Researcher: The surface in question belongs to a GntR family transcriptional regulator from Bacillota. It spans two helices and nearby loops, mixing hydrophobic side chains with polar and charged ones.

The target sequence is: MFSIDTRGDKPIYEQIIDNIKELSVKGILKTNDKLPSIRELAGILTVNPNTVSKAYQELERQKVIETIRGRGTFMCEIKSSEIDVERLKKTMEKLKDICIELSHMGFDKNKIIEEIENIYKEIKKED

The starting minibinder is: MVELSEEEREAFRRLARKLARYYKRNGEPNHALFAIAARAVRPPEKDIEELVELMQRRVEEELSR

Predicted complex (target, then binder):
């Protein structure tokens, strides 16, 4: 069993969610790419199909993917027409909590900003 | 230039074989399955894009057998 960290801090379904979102942000998974079926992915990753189903349900709720009856599950457009204001607020509070924790670890504002710049360089290359 | 540990290389090989068998049976490659599978191998924090390409190449090699 090699794929998902079953002993990690994060539930397996969250790891699947985060991995798919990372691939999307990096452009490896593109709009309208067809995702594997729940059974297909569960078999390849050696995880319970219910775990994959839970991940797909959450991704669909967040509008990262959509299921088209009779056709399968597909990557949604990264930019949705409407921003989920409540999810944005919640996400910004997590950022605040992270910055506070990093400050306690000795990472001041400048170090945090430097790391943010490195993260964005990894996510997307500007031409 | 992705340097994989022996354990990672073995995991990559197993996964590529599994994917190739699946696609021989089902007849349709799935790019997203390749990408998700490659990401799931816990690489050093290097080039996911290279890992995806390596997985695709290994699966193609297995399919040609």
């Amino acid at each position: 069993m090699f794929s998902i960290d079953t002993r990690g801090d994060k539930p397996i379904y969250e790891q699947i969610i985060d991995n798919i979102k990372e691939l999307s942000v990096k452009g490896i998974l593109k709009t309208n790419d067809k995702l594997p079926s729940i059974r297909e992915l569960a078999g390849i990753l050696t995880v319970n199909p219910n775990t994959v189903s839970k991940a797909y349900q959450e991704l669909e709720r967040q509008k990262v993917i959509e299921t088209i009856r009779g056709r399968g599950t597909f990557m949604c457009e990264i930019k949705s027409s409407e921003i989920d204001v409540e999810r944005l607020k919640k996400t910004m509070e997590k950022l605040k909590d992270i910055c506070i924790e990093l400050s306690h670890m000795g990472f001041d504002k400048n170090k945090i900003i430097e790391e943010i710049e490195n993260i964005y360089k990894e996510i997307k290359k500007e031409d | 230039m992705v340097e994989l540990s022996e354990e990672e290389r073995e995991a990559f090989r197993r996964l590529a074989r599994k994917l190739a068998r699946y696609y021989k049976r089902n007849g349709e490659p799935n790019h997203a399955l390749f990408a998700i599978a490659a990401r799931a191998v816990r690489p050093p924090e290097k080039d996911i894009e290279e890992l995806v390409e390596l997985m695709q190449r290994r699966v193609e090699e297995e399919l040609s057998r």

Modeller: Every structure and binding outcome here is computed, and none is measured. The starting design has no reliable placement on the target. Each candidate is compared with the parent, meaning the best design so far.

Researcher: What does S to A at position 64 of the binder do?

Modeller: The predicted effect is neutral. This removes a hydroxyl near the end of helix 3, and the binder's placement stays uncertain.

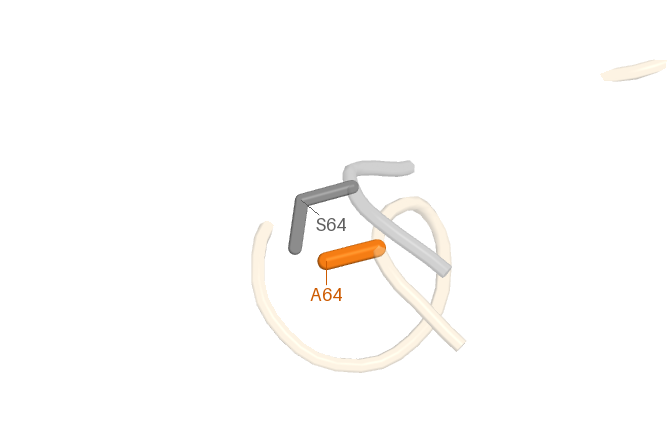
S to A at position 64 has no target residue near enough to draw; close-ups show old side chains in gray, new ones in orange and target residues in blue. The close-ups each come from a single predicted structure, whose polar contacts are dashed; a bond that most other predictions lack is treated as absent in the text.

Researcher: How about N to I at position 30, A to L at 40 and E to D at 49?

Modeller: Predicted binding is about the same. The loop before helix 2 and the helix itself gain hydrophobic bulk, and an acid in helix 3 shortens, but no dependable interface emerges.

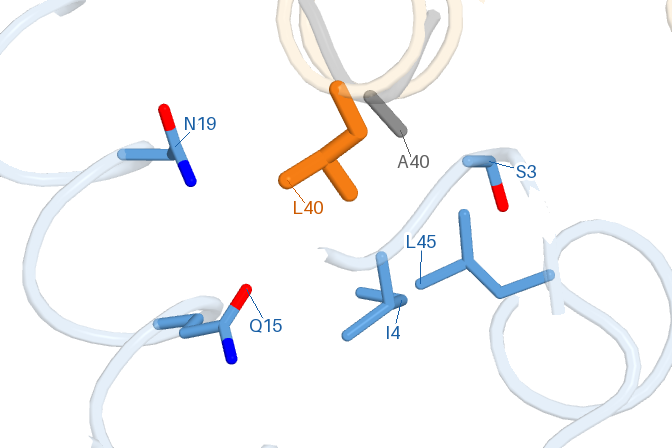
A to L at position 40, with target S3, I4, Q15, N19 and L45.

Researcher: And Y to F at position 23 with E to R at 45?

Modeller: By the model, this candidate is about as likely to bind as the parent. Removing a hydroxyl in helix 1 and reversing a loop charge leaves the placement unresolved.

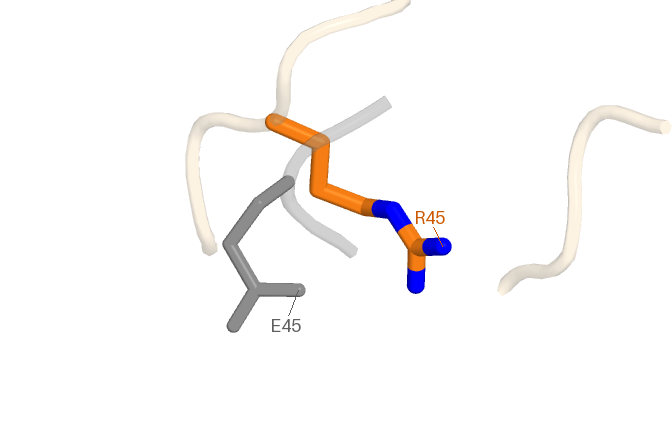
E to R at position 45, with no target residue close enough to draw.

Researcher: E to K at position 50?

Modeller: Again the predicted effect is neutral. The charge flips in helix 3, with no trustworthy contacts before or after.

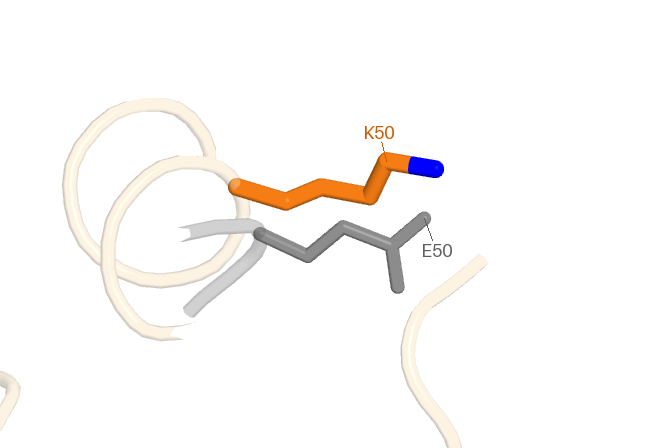
E to K at position 50, with no target residue in drawing range.

Researcher: What about Y to V at position 22 with E to D at 49?

Modeller: Predicted binding hardly moves. Helix 1 loses an aromatic ring and the helix 3 acid shortens. With neither design reliably docked, this says little about what those positions need.

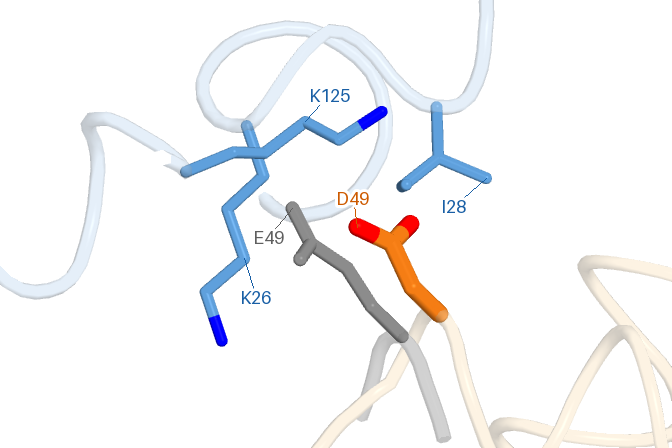
E to D at position 49, with target K26, I28 and K125.

Researcher: I to A at position 48?

Modeller: The model sees essentially no change. A hydrophobic side chain in helix 3 shrinks to a methyl group, and the binder still finds no definite seat.

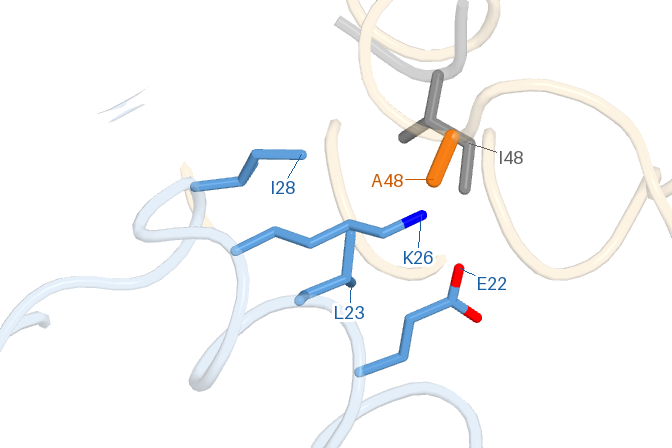
I to A at position 48, with target E22, L23, K26 and I28.

Researcher: Take A to L at position 11, E to R at 45 and E to K at 60.

Modeller: This candidate is more likely to bind, by the model, and becomes the parent. The binder now has a defined placement, yet none of the new residues, in helix 1, a loop and helix 3 respectively, touches the target consistently. Direct contacts don't explain the gain, and no single substitution can take the credit.

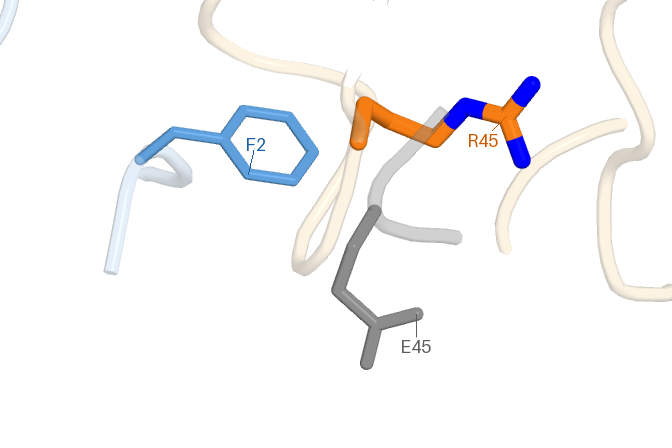
E to R at position 45, with target F2.

Researcher: What follows from H to Y at position 31 and A to S at 32?

Modeller: The predicted effect is neutral, so the parent stays. In helix 2, H31 lies against target I28 and hydrogen-bonds to its backbone; tyrosine keeps only the packing. Position 32 trades contact with target L35 for a hydrogen bond to the backbone of target K34, while binder A35 loses target L23. The gains and losses may cancel.

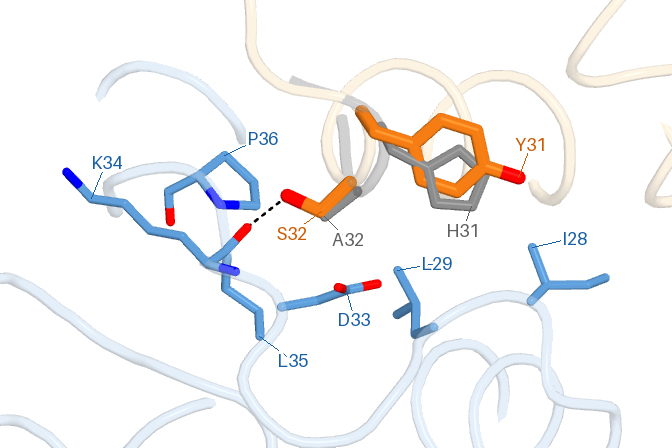
A to S at position 32 and H to Y at 31, with target I28, L29, D33, K34, L35 and P36.

Researcher: E to L at position 62?

Modeller: It is predicted to bind more weakly and is set aside. Neither side chain at this helix 3 position holds a target contact. Elsewhere, binder A35 loses its contact with target L23, so the cost seems indirect.

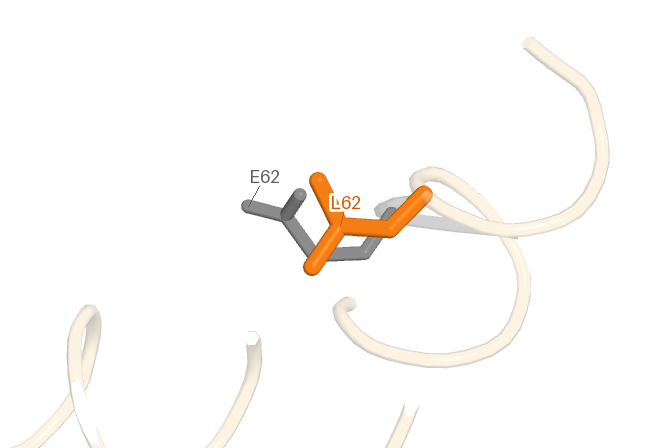
E to L at position 62, with no target residue close enough to draw.

Researcher: V to T at position 41?

Modeller: The predicted effect is negative, and valine stays. Neither residue engages the target steadily here, but binder E49 stops resting against target I28. Threonine has a similar shape with a polar hydroxyl, which might disturb the end of helix 2.

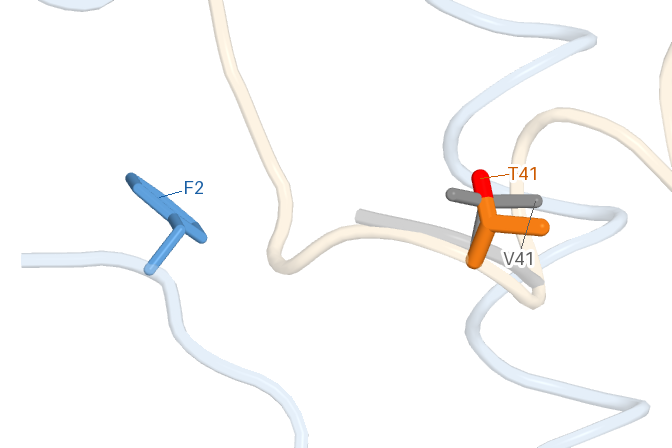
V to T at position 41, with target F2.

Researcher: Q to K at position 56?

Modeller: This candidate is predicted to bind more tightly and becomes the parent. Helix 3 gains a positive charge, but neither glutamine nor lysine has a lasting target contact, so the contacts leave the improvement unexplained.

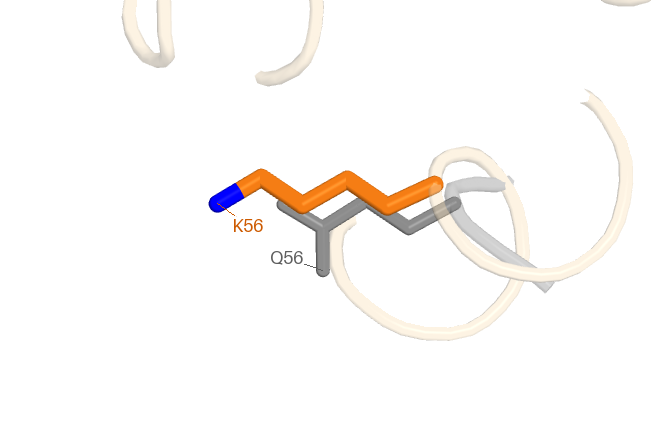
Q to K at position 56, with no target residue in drawing range.

Researcher: How do K to S at position 18, K to R at 46 and I to H at 48 fare?

Modeller: The predicted effect is strongly negative, and all are dropped. In helix 1, K18 lies against target I44 and hydrogen-bonds to target T46 and the G43 backbone. The shorter serine stays against I44 and bonds to the G43 and I44 backbones, but loses T46. Loop position 46 gives up a faint touch on target E122, while H48 contacts target L23 as well as I28.

Binder Y22 and P44 gain contacts with target I44 and K26 respectively, but helix 2 loses ground: H31 its bond to target I28, I36 its contact with target I20, and R39 its packing against target E22. That shift may outweigh the gains, though no one substitution can be blamed.

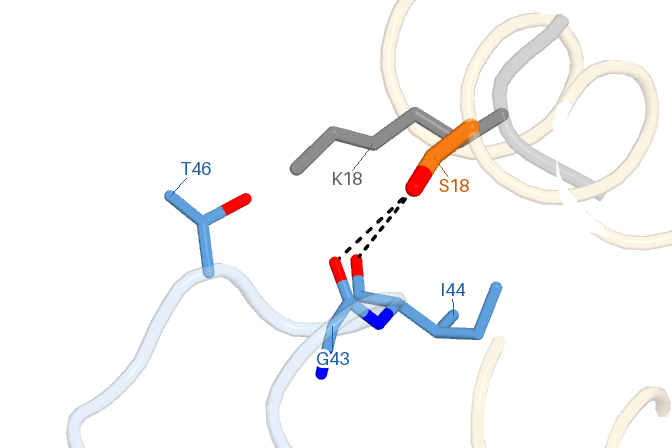
K to S at position 18, with target G43, I44 and T46.

Researcher: L to M at position 11 with H to V at 31?

Modeller: By the model, binding is much less likely, so the parent stands. In this parent L11 rests against target F2 and S3, which methionine fails to do. Valine's side chain cannot hydrogen-bond to the target's I28 backbone and only grazes target D33. Binder R39 also loses its bond to target N19, although R42 gains one to target Q15. Either substitution could be responsible.

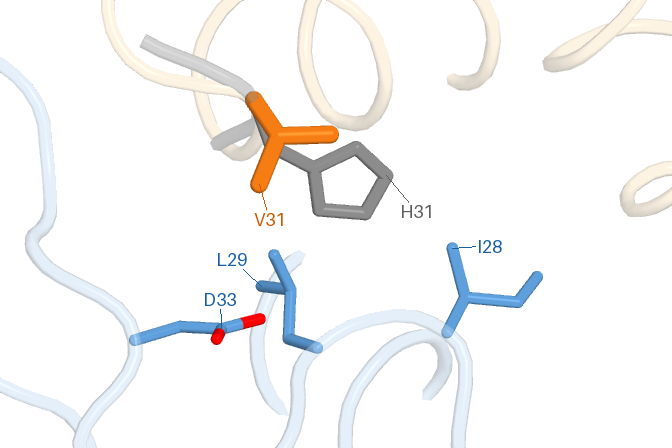
H to V at position 31, with target I28, L29 and D33.

Researcher: What about E to I at position 7, Y to W at 22 and R to I at 39?

Modeller: This candidate is predicted to bind far more weakly and is discarded. The model can no longer place it reliably. E7 in helix 1 has no regular partner, but Y22 lies against target E40 and hydrogen-bonds to it. R39 in helix 2 contacts target N19, E22 and L23, with a hydrogen bond to N19 and a salt bridge to E22. Tryptophan lacks the hydroxyl and isoleucine lacks both reach and charge, which plausibly contributes, though the effects cannot be separated.

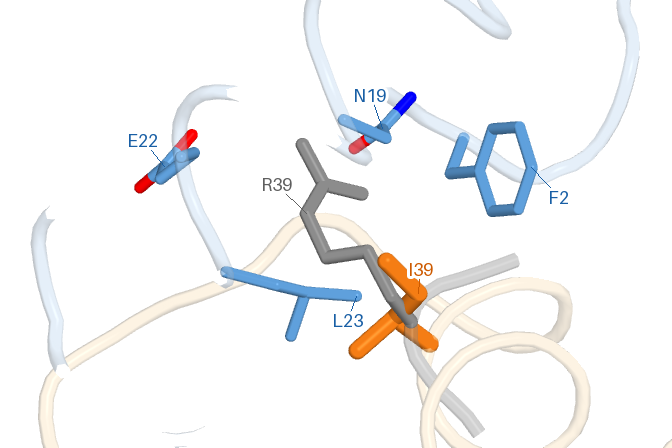
R to I at position 39, with target F2, N19, E22 and L23.

Researcher: E to D at position 7 with A to S at 32?

Modeller: The predicted effect is positive, and both carry forward. Position 7 still has no consistent partner. A32 only brushes the target loop, whereas serine hydrogen-bonds to the backbone of target K34 and sits against L35. Binder K46 also settles against target E122. A small hydroxyl suits exposed backbone, but serine's earlier pairing with Y31 was neutral, and neither candidate isolates it.

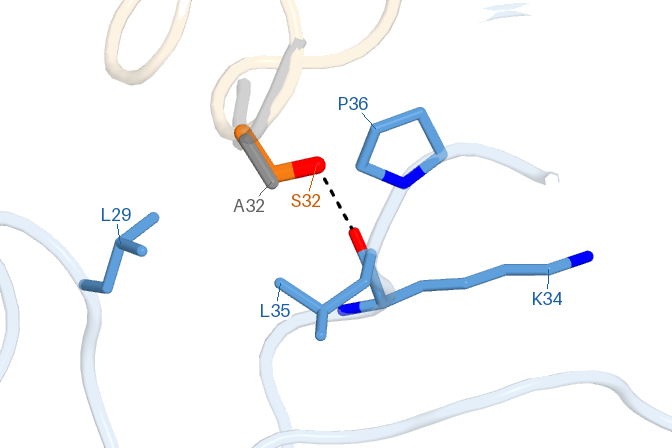
A to S at position 32, with target L29, K34, L35 and P36.

Researcher: N to D at position 30, H to K at 31 and P to S at 44?

Modeller: Binding is much less likely, by the model, and none is kept. N30 hydrogen-bonds to the backbone of target K34, whereas aspartate, lacking the amide donor, makes only glancing contact. K31 loses the bond to target I28 and puts a positive charge near target K30, which probably repels it. Loop position 44 has no steady partner either way. Binder A35 gains contact with target L23, but K46 loses target E122 and E49 loses its salt bridge to target K124. Any of the substitutions may contribute.

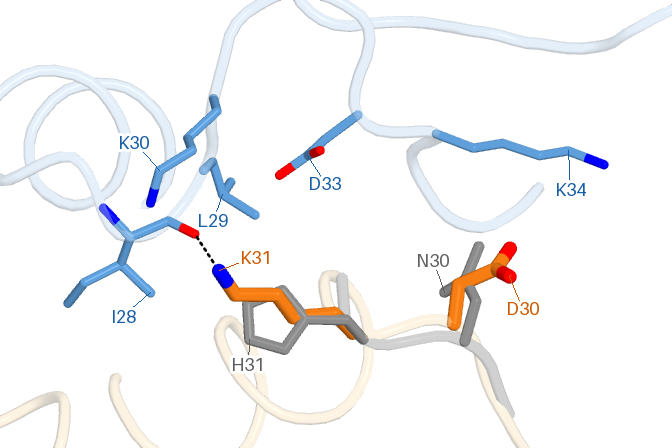
H to K at position 31 and N to D at 30, with target I28, L29, K30, D33 and K34.

Researcher: R to M at position 42?

Modeller: The candidate is predicted to bind more tightly and becomes the parent. In the loop after helix 2, arginine has no stable contact, while methionine's backbone hydrogen-bonds to target S3. Binder K18 gains a bond to the target's I44 backbone, Y22 meets I44, and I36 reaches target L29. Since the bond to S3 uses the main chain, methionine may help by letting the binder seat more closely.

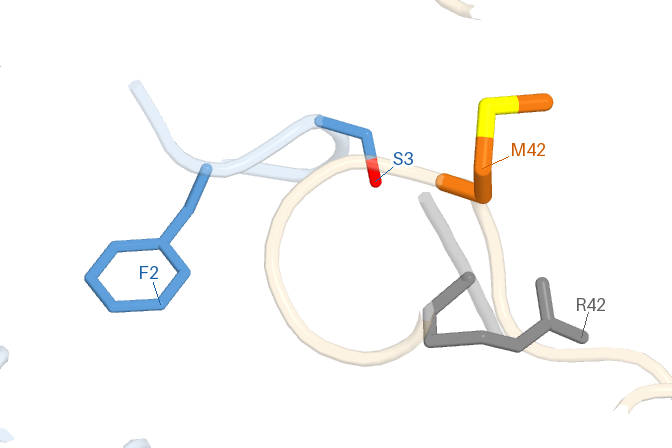
R to M at position 42, with target F2 and S3.

Researcher: L to A at position 19?

Modeller: The predicted effect is strongly negative, so leucine stays. L19 in helix 1 nestles against target I44, which alanine scarcely reaches. Binder K18 loses its bond to the I44 backbone, and Y22 loses contact with I44 too. This lone substitution suggests that leucine's hydrophobic bulk supports the neighbouring contacts as well as its own.

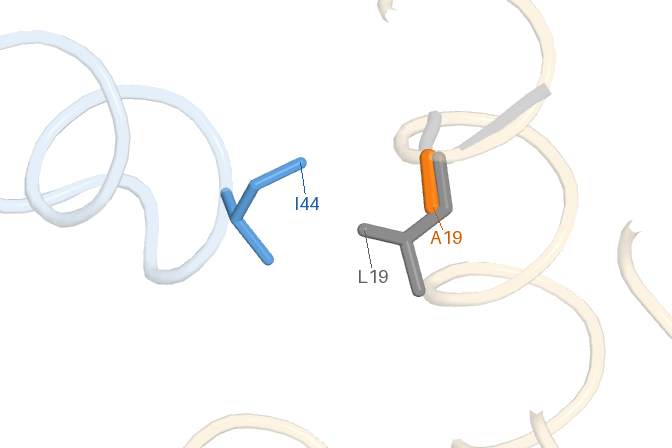
L to A at position 19, with target I44.

Researcher: Which design comes out best, and what does this target want?

Modeller: The best is the parent with M42, which also carries D7, L11, S32, R45, K56 and K60. It is far more likely to bind than the starting design, by the model, and its predicted interface is confident.

Its sequence is: MVELSEDERELFRRLARKLARYYKRNGEPNHSLFAIAARAVMPPRKDIEELVELMKRRVKEELSR

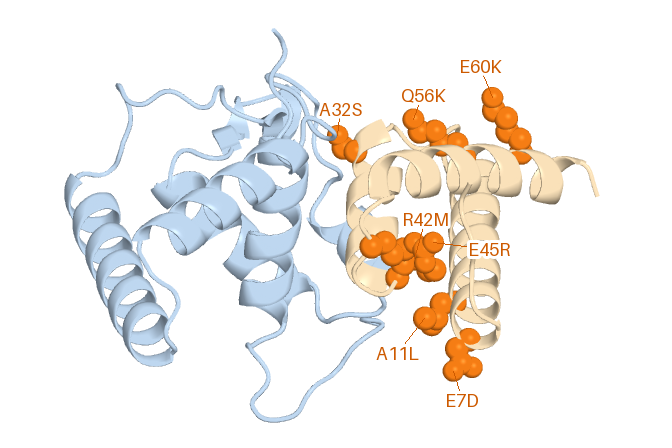
The final complex, with the target in pale blue, the binder in pale orange and side chains that differ from the start as orange spheres.

Modeller: The predictions favor a hydrophobic core. Binder L19 and L33 meet target I44, I36 covers target I20, L29, P36 and L41, A40 meets target L45, and I48 meets target I28. Of these, L19 has the clearest support.

Around that core, they favor long polar side chains with matching partners: binder K18 for target T46 and the I44 backbone, Y22 for target E40, R39 for target N19 and E22, and E49 for target K124. Compact hydrogen-bonding residues, binder N30, H31 and S32, suit the target's backbone at I28 and K34, while the main chain of binder V41 and M42 bonds to target S3. Much of this rests on contacts and combined substitutions.

The predictions argue against shrinking L19, placing threonine at 41 or leucine at 62 and, less certainly, stripping the polar groups from positions 22 and 39 or putting a positive charge beside target K30.